# A minibinder at the loops of a thioredoxin domain

The target is a thioredoxin domain-containing protein from Nitrospirota: MPGIVEDVRDENYKEFTDAPASIVAYGLATCEPCKTYDPILEEIAAKFPDVKVGKAKMHIPGRCREIKKSHTFETYPTTHFFANGTLLLTREGVMEPAELAALISDHLIK

The starting design is a helical minibinder of 71 residues: QYDFVRTLRRMGFSPREIARLLEEIYSFQSGAERYSARDWIRIFRDIEREGPSAKVRAAASELIRVVRAAQ

Co-folded model of the target and the binder:
């Protein structure tokens, strides 16, 4: 619960998503919208310290192999919303801070 | 192109290792679009910093040189 965006990879994915509330944003180095999303994710992590906020760098060899076996991504960025290990919601594209905050409040808190 | 595969073979990667690495790098490309030189350098710089082994990180450095030499 550090209030910062954490690096998510195969080694911590299960523990990260098993948390009571977590979101994972998936991205690539070549994804320009992913760069726009980075500061939004930082803002959200600071606003919701009880929600784990993570970013998965899908372009690093060997980092996300198991994650890629579990999920198919058609576009980047994509955001997954988890509660206690259950995937509740998937959203494609950059979400503005208000929309992302609303989804967290509506689905992950309480 | 040919230079990436040739470079990786010179650095001691097996054909299987090369296929896996290139598949992971290219797997996010849709259709016929190519990465630009700038895109390749972005990917390889991240791998240079964060790659899983010293060998892979060194390969990223050499691949940056290959991209720049083709400019």
């Amino acid at each position: 619960m550090p209030g910062i965006v954490e690096d998510v990879r195969d080694e911590n994915y299960k523990e990260f998503t098993d948390a009571p509330a977590s979101i994972v944003a998936y991205g690539l180095a070549t994804c320009e919208p992913c760069k726009t999303y980075d500061p939004i994710l930082e803002e959200i992590a600071a606003k919701f310290p009880d929600v784990k906020v993570g970013k998965a760098k899908m372009h690093i060899p060997g980092r996300c192999r198991e994650i890629k076996k579990s999920h198919t991504f058609e576009t980047y960025p994509t955001t997954h919303f988890f509660a206690n290990g259950t995937l509740l919601l998937t959203r494609e594209g950059v979400m503005e801070p208000a929309e992302l905050a609303a989804l967290i409040s509506d689905h992950l808190i309480k | 192109q040919y230079d990436f595969v040739r470079t990786l073979r010179r650095m001691g990667f097996s054909p299987r290792e090369i296929a896996r690495l290139l598949e992971e790098i290219y797997s996010f490309q849709s259709g016929a679009e190519r990465y630009s030189a700038r895109d390749w350098i972005r990917i390889f710089r991240d791998i240079e910093r964060e790659g899983p082994s010293a060998k892979v990180r060194a390969a990223a450095s050499e691949l940056i040189r290959v991209v720049r030499a083709a400019q």

The site is built mainly from two target loops, one carrying L28, A29 and T30, the other running from M58 through H59 and P61 to R63. Nonpolar surface here mixes with positive charge from target K57, R63, R65 and K68. The binder meets it with helix 2, helix 3 and the loop between them.

No experiment stands behind these structures or binding outcomes; all are computed predictions. Each variant is made from, and compared with, the incumbent, the best design so far. Residues belong to the binder unless assigned to the target.

## Helix 3 and the contacts around target H59 and P61

The first mutation is E50V. In helix 3, E50 lies against target K57, forms salt bridges with target K57 and R63, and hydrogen-bonds to the latter through its backbone. With E50V, the binder is predicted to hold the target less firmly. No reliable bound arrangement emerges, but valine has no charge to offer the two basic side chains, which probably accounts for the loss.

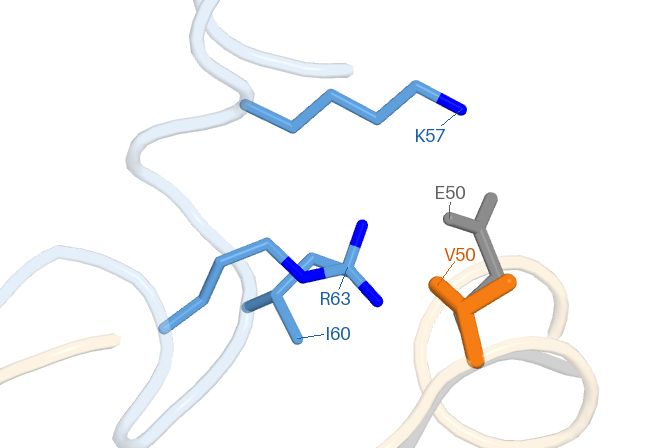
E50V beside target K57, I60 and R63, with the old side chain gray, the new one orange and target residues blue. The close-ups each come from a single predicted structure, whose polar contacts are dashed; the text goes by what most predictions agree on, which may be fewer bonds.

I47V/E50D shortens both I47, which rests on target P61, and the salt-bridging E50. The computed result is a loss of binding relative to the incumbent. The complex is too uncertain to read. Aspartate keeps the charge but may lack the reach, and valine may fall short of the proline; either could be responsible.

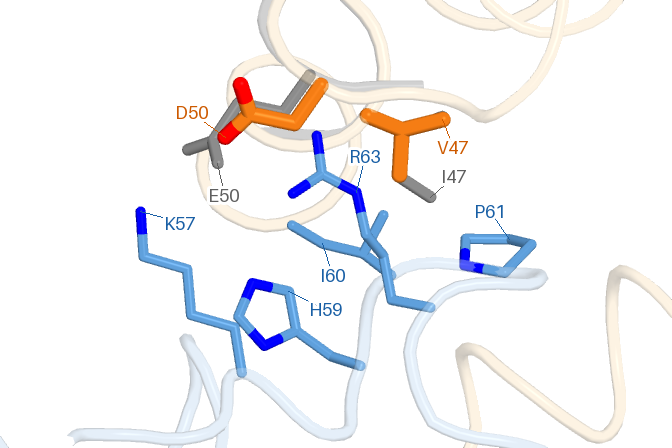
E50D and I47V with target K57, H59, I60, P61 and R63.

R20Y/L21W/F28L alters R20, which lies against the like-charged target R65; L21, which touches target P61; and F28, which contacts target L28, M58, H59, K68 and Y76. Carrying these mutations, the binder is predicted to bind about as well as the incumbent, which stays. Y20 and W21 keep their predecessors' partners. The new leucine gives up target K68 and Y76, while E24 gains a salt bridge to that lysine. Better electrostatics may offset the reduced packing.

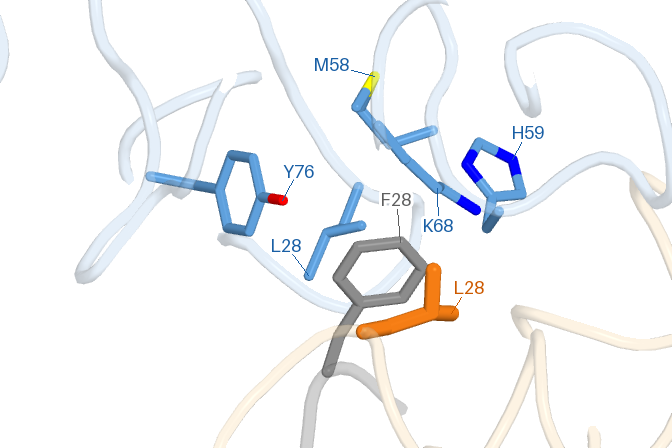
F28L among target L28, M58, H59, K68 and Y76.

F28D/D46I puts a charge in place of the same phenylalanine and replaces D46, which touches and hydrogen-bonds to target H59. This variant is expected to lose affinity. It cannot be placed on the target with confidence, although both mutations have plausible costs: a carboxylate is hard to bury against nonpolar groups, and an isoleucine side chain cannot hydrogen-bond to histidine.

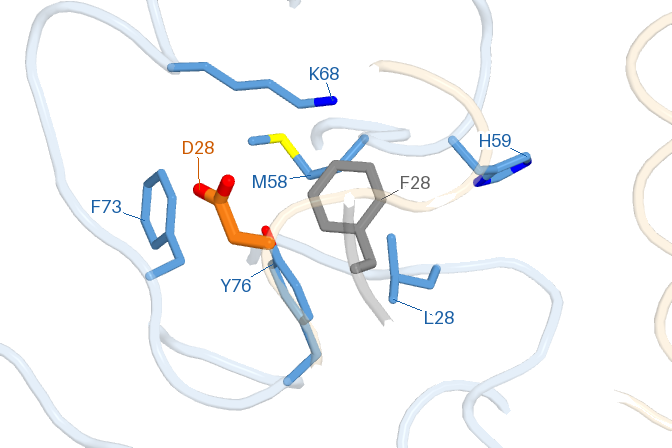
F28D with target L28, M58, H59, K68, F73 and Y76.

Y26H/I43L/D46E changes Y26, which has no lasting target contact; I43, which touches target T30; and D46, the partner of target H59. With these mutations, the modelled binder holds the target more firmly and becomes the incumbent. L43 reaches target H59 as well as T30, and E46 keeps the histidine hydrogen bond while adding contact with target A29. H26 remains disengaged, but Y35 gains a hydrogen bond to target T30. A closer fit of helix 3 across both target loops is a likely reason, though no single mutation can be credited.

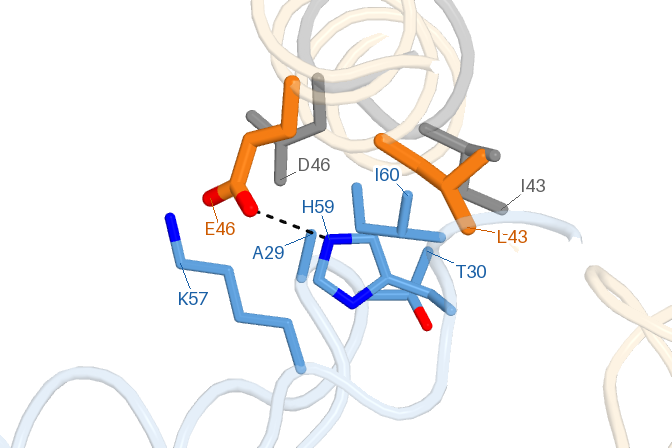
D46E and I43L with target A29, T30, K57, H59 and I60.

## The two helices and their connecting loop

In E24N/R42Y, the outgoing E24 lies on target P61, hydrogen-bonds to the backbone of target G62 and forms a salt bridge with target R65. R42 touches target A29 and the like-charged K35. Predicted binding shows a large loss relative to the incumbent. Y42 keeps both neighbors, but N24 trades the glutamate's partners for target K68, and F28 leaves target L28. The broken glutamate network seems the likelier cause.

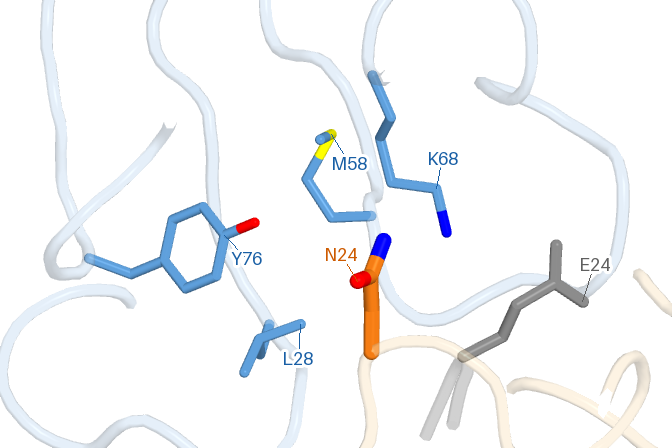
E24N with target L28, M58, K68 and Y76, the old binder laid onto the new pose.

Y35L replaces a loop tyrosine that both touches and hydrogen-bonds to target T30. Carrying it, the design is predicted to be a weaker binder than the incumbent. Leucine only grazes the threonine and has no hydroxyl, so it apparently sacrifices the hydrogen bond without supplying packing in return.

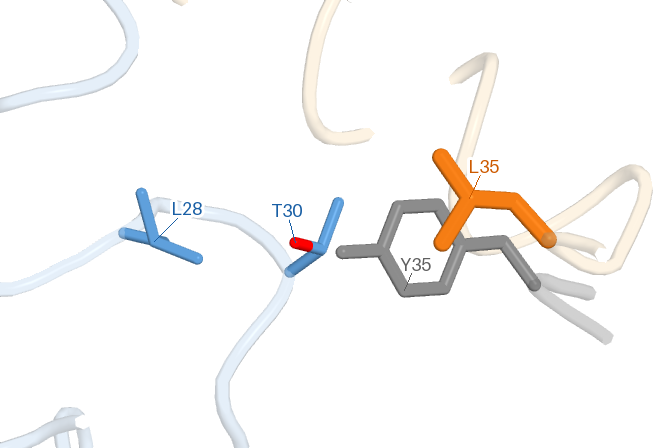
Y35L near target L28 and T30.

E50R reverses the charge of the glutamate paired with target K57 and R63. The variant is expected to lose a great deal of affinity. No dependable complex is obtained; presumably, repulsion among three basic side chains replaces the former attraction.

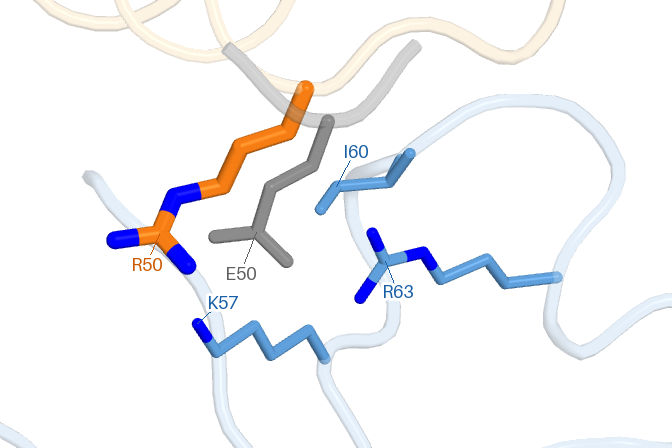
E50R beside target K57, I60 and R63.

Y35A/I47L/E50D changes the tyrosine at target T30, the isoleucine on target P61 and the glutamate bridging target K57 and R63. With these mutations, the binder is computed to hold the target far less firmly. Its position is unresolved. Disturbing contacts with both target loops at once may explain the size of the loss, but the contributions cannot be separated.

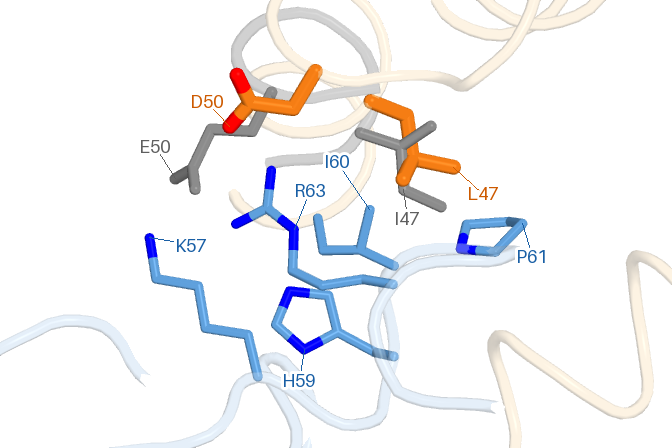
E50D and I47L with target K57, H59, I60, P61 and R63.

S27Y/K55R alters a loop serine and a helix 4 lysine, neither in sustained contact with the target. The predicted result is a gain in binding, and this variant becomes the incumbent. Neither new side chain engages the target steadily either. Instead, I25 meets target P61, while H26 settles against target L28 and hydrogen-bonds to target K68. F28 loses target L28, and E46 loses target A29. The effect appears indirect, perhaps a rearrangement of the binder's loop, and the contacts do not reveal which mutation drives it.

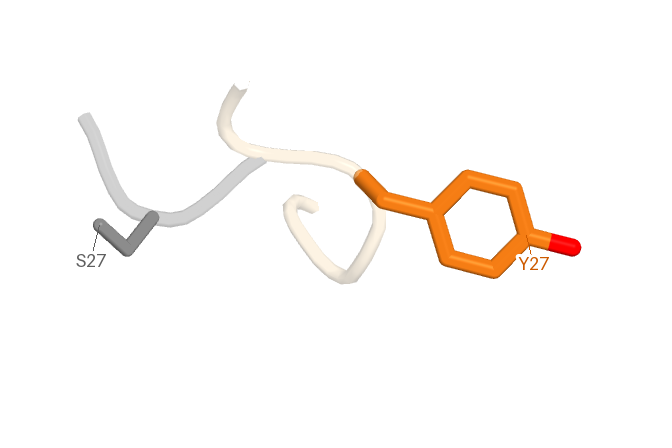
S27Y with the old binder laid onto the new pose and no target residue near enough to draw.

Y35L is now made in this new background, where Y35 touches target T30 without hydrogen-bonding to it. Carrying the leucine, the design is predicted to be a stronger binder and takes over as incumbent. L35 keeps the threonine contact, while target K68 gains packing from H26 and a hydrogen bond with the E24 backbone. D39 leaves target T30, V56 leaves target P61, and E46 loses a salt bridge to target K57. A mutation that hurt earlier thus helps here, plausibly because there is no longer a hydrogen bond to forfeit and the leucine can now pack.

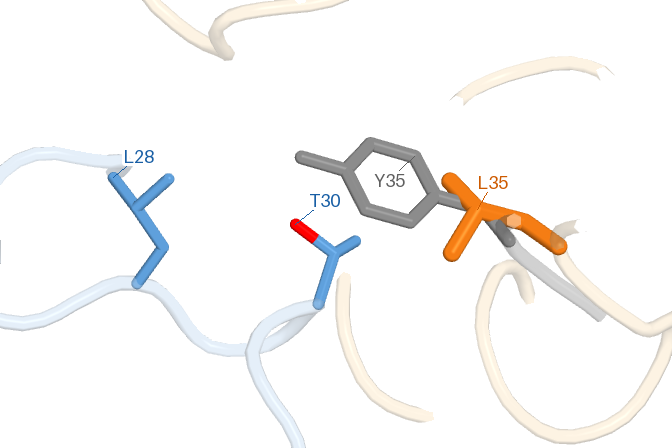
Y35L with target L28 and T30.

## The surface from target K57 to K68

I25V/E50L trims the isoleucine on target P61 and replaces the acidic partner of target K57 and R63. This variant is expected to lose much affinity. V25 leaves the proline and merely brushes target H59. L50 finds target I60, but the salt bridges vanish, as does the E24 backbone bond to target K68. The new hydrophobic contact seems a poor exchange for charge pairing, though I25V may share the blame.

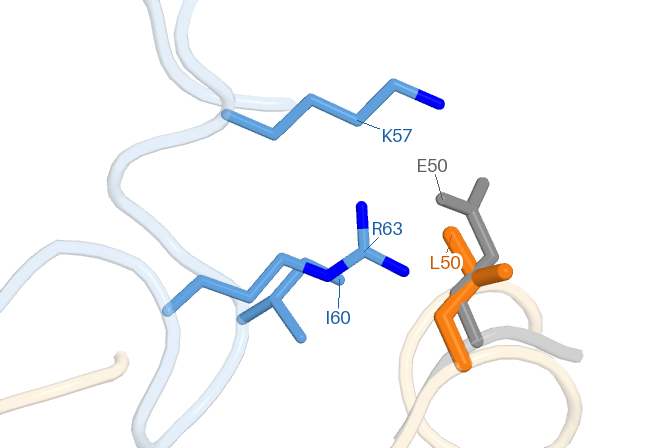
E50L beside target K57, I60 and R63.

L21I/L35F/E50R changes the leucines touching target P61 and T30, along with the salt-bridging E50. With these mutations, the binder is predicted to hold the target much less firmly. There is no trustworthy structure to inspect. E50R alone was very costly in an earlier incumbent, so the result says little about the other two.

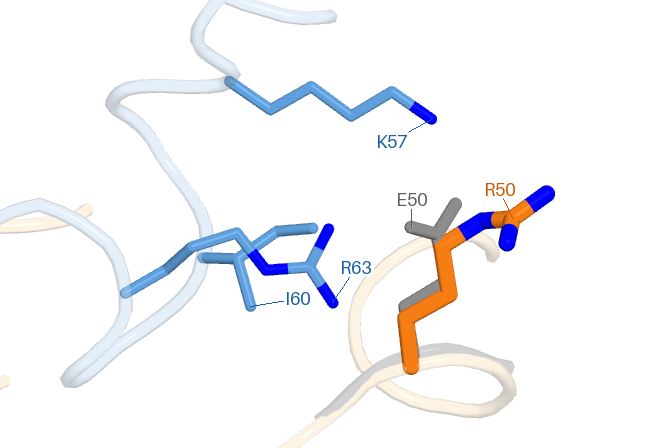
E50R with target K57, I60 and R63.

E24A/H26L replaces E24, which engages target P61, G62, R65 and K68, and H26, which lies against target L28, K68 and Y76 and hydrogen-bonds to the lysine. Computed binding falls far below the incumbent's. A24 retains only target P61, L26 retains target L28 and Y76, and I25 slips off the proline. Some packing survives at both mutated positions but no polar bond does, suggesting that nonpolar contact alone is insufficient here.

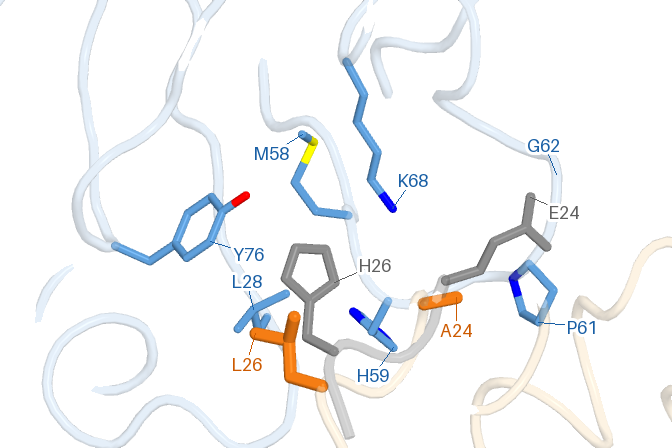
E24A and H26L among target L28, P61, G62, K68 and Y76.

E24Y/R42K/E50D alters the glutamates paired with target R65 and with target K57 and R63, plus R42, which now hydrogen-bonds to the backbone of target A29 near target K35. Carrying all three, the design is predicted to be a far weaker binder. Its placement is uncertain. Removing one carboxylate and shortening the reach of the other could loosen both helices together, and the lysine's effect is unknown.

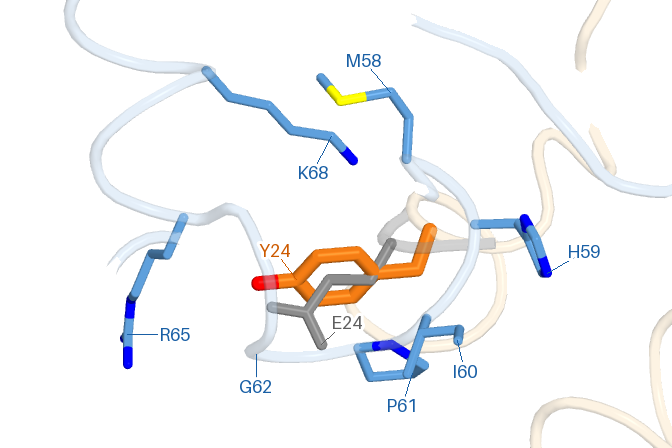
E24Y with target M58 through G62, R65 and K68.

H26L/I47L replaces the histidine at target L28, K68 and Y76 and the isoleucine on target P61. The variant is expected to suffer a large drop in affinity. L26 only skims target T30, and L47 moves to target I60. Y27 steps in against target L28 and Y76, hydrogen-bonding to the latter, but E24 and R42 lose their hydrogen bonds to target K68 and A29, respectively, and L43 leaves target T30. The interface seems to shift in a way that Y27 cannot make good.

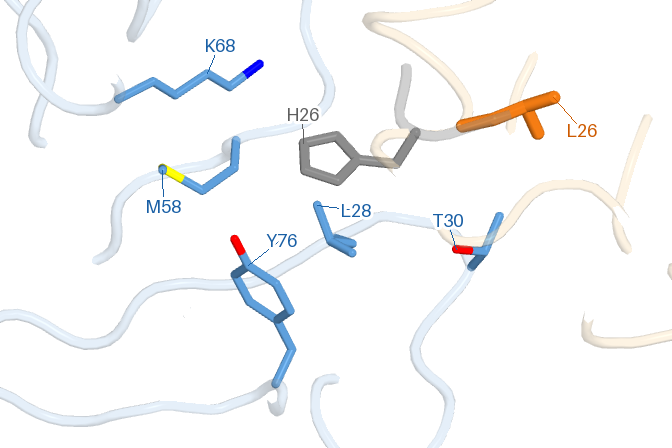
H26L with target L28, T30, M58, K68 and Y76.

R20A/H26L/E50R replaces the arginine near target R65, the histidine bonded to target K68 and the glutamate at target K57 and R63. With this combination, the binder's predicted hold is far weaker. No well-defined complex results. Any relief from removing the like charge at position 20 is presumably overwhelmed by the reversal at 50, perhaps compounded by losing the histidine.

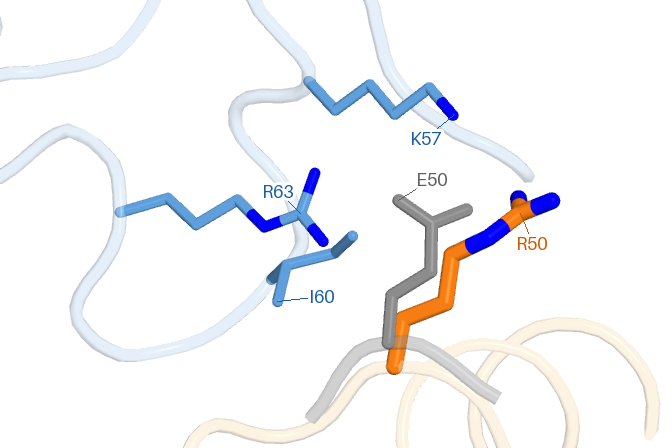
E50R near target K57, I60 and R63.

I47M exchanges the branched side chain on target P61 for a longer, unbranched one. The modelled result is a loss of binding relative to the incumbent. Methionine still touches the proline, so the contacts do not explain the difference. Its greater flexibility may make the same packing more costly.

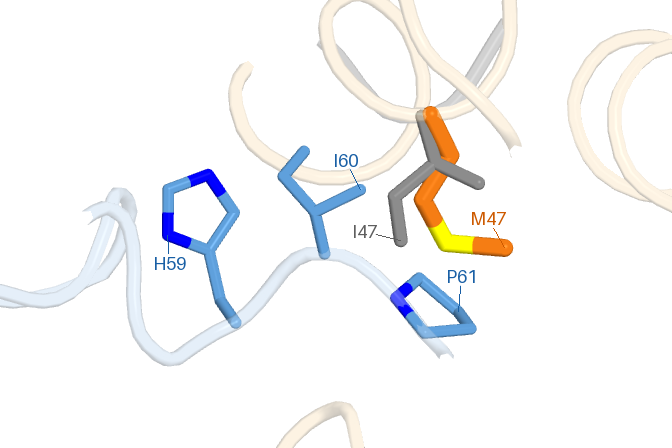
I47M beside target H59, I60 and P61.

E24N, on its own, replaces the glutamate that engages target P61, G62, R65 and K68. Carrying it, the design is predicted to bind far more weakly. N24 hydrogen-bonds to target K68 and the backbone of target M58. L21 and I25 leave target P61, and H26 yields target L28 to Y27 and F28, with F28 also meeting target T30. Since one mutation causes all this, the long, charged glutamate probably holds helix 2 in register.

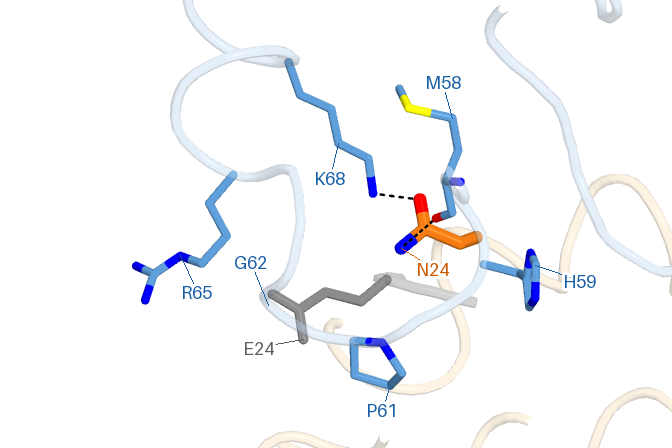
E24N with target M58, H59, P61, G62, R65 and K68.

## The interface as a whole

The best design carries Y26H/S27Y/Y35L/I43L/D46E/K55R. Its interface is modelled with confidence, and it is predicted to bind far better than the starting design.

Its sequence is: QYDFVRTLRRMGFSPREIARLLEEIHYFQSGAERLSARDWIRLFREIEREGPSARVRAAASELIRVVRAAQ

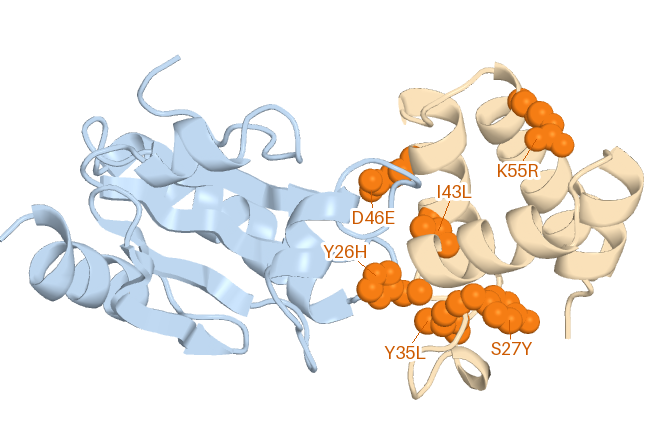
The final complex, with the target pale blue, the binder pale orange and side chains that differ from the start as orange spheres.

The predictions favor two glutamate anchors: E24 for target R65 and the G62 backbone, and E50 for target K57 and R63. Every variant that replaces either fares worse, including single mutations at each. Between them, target P61 is covered by nonpolar L21, I25, I47 and P52, with isoleucine preferred to methionine at 47.

Around target H59 and T30, the favored arrangement has leucine at 43 and a hydrogen-bonding glutamate at 46, while a histidine at 26 combines ring packing with a hydrogen bond to target K68. These three are supported only in combination. Leucine at 35 is favored once S27Y/K55R is present, so loop mutations are best judged in their own background.

The predictions argue against shortening and neutralizing the side chain at 24, and against a hydrophobic or positive residue at 50. More tentatively, since they appear only alongside other mutations, aspartate at 50 and leucine at 26 or 47 are also choices to avoid.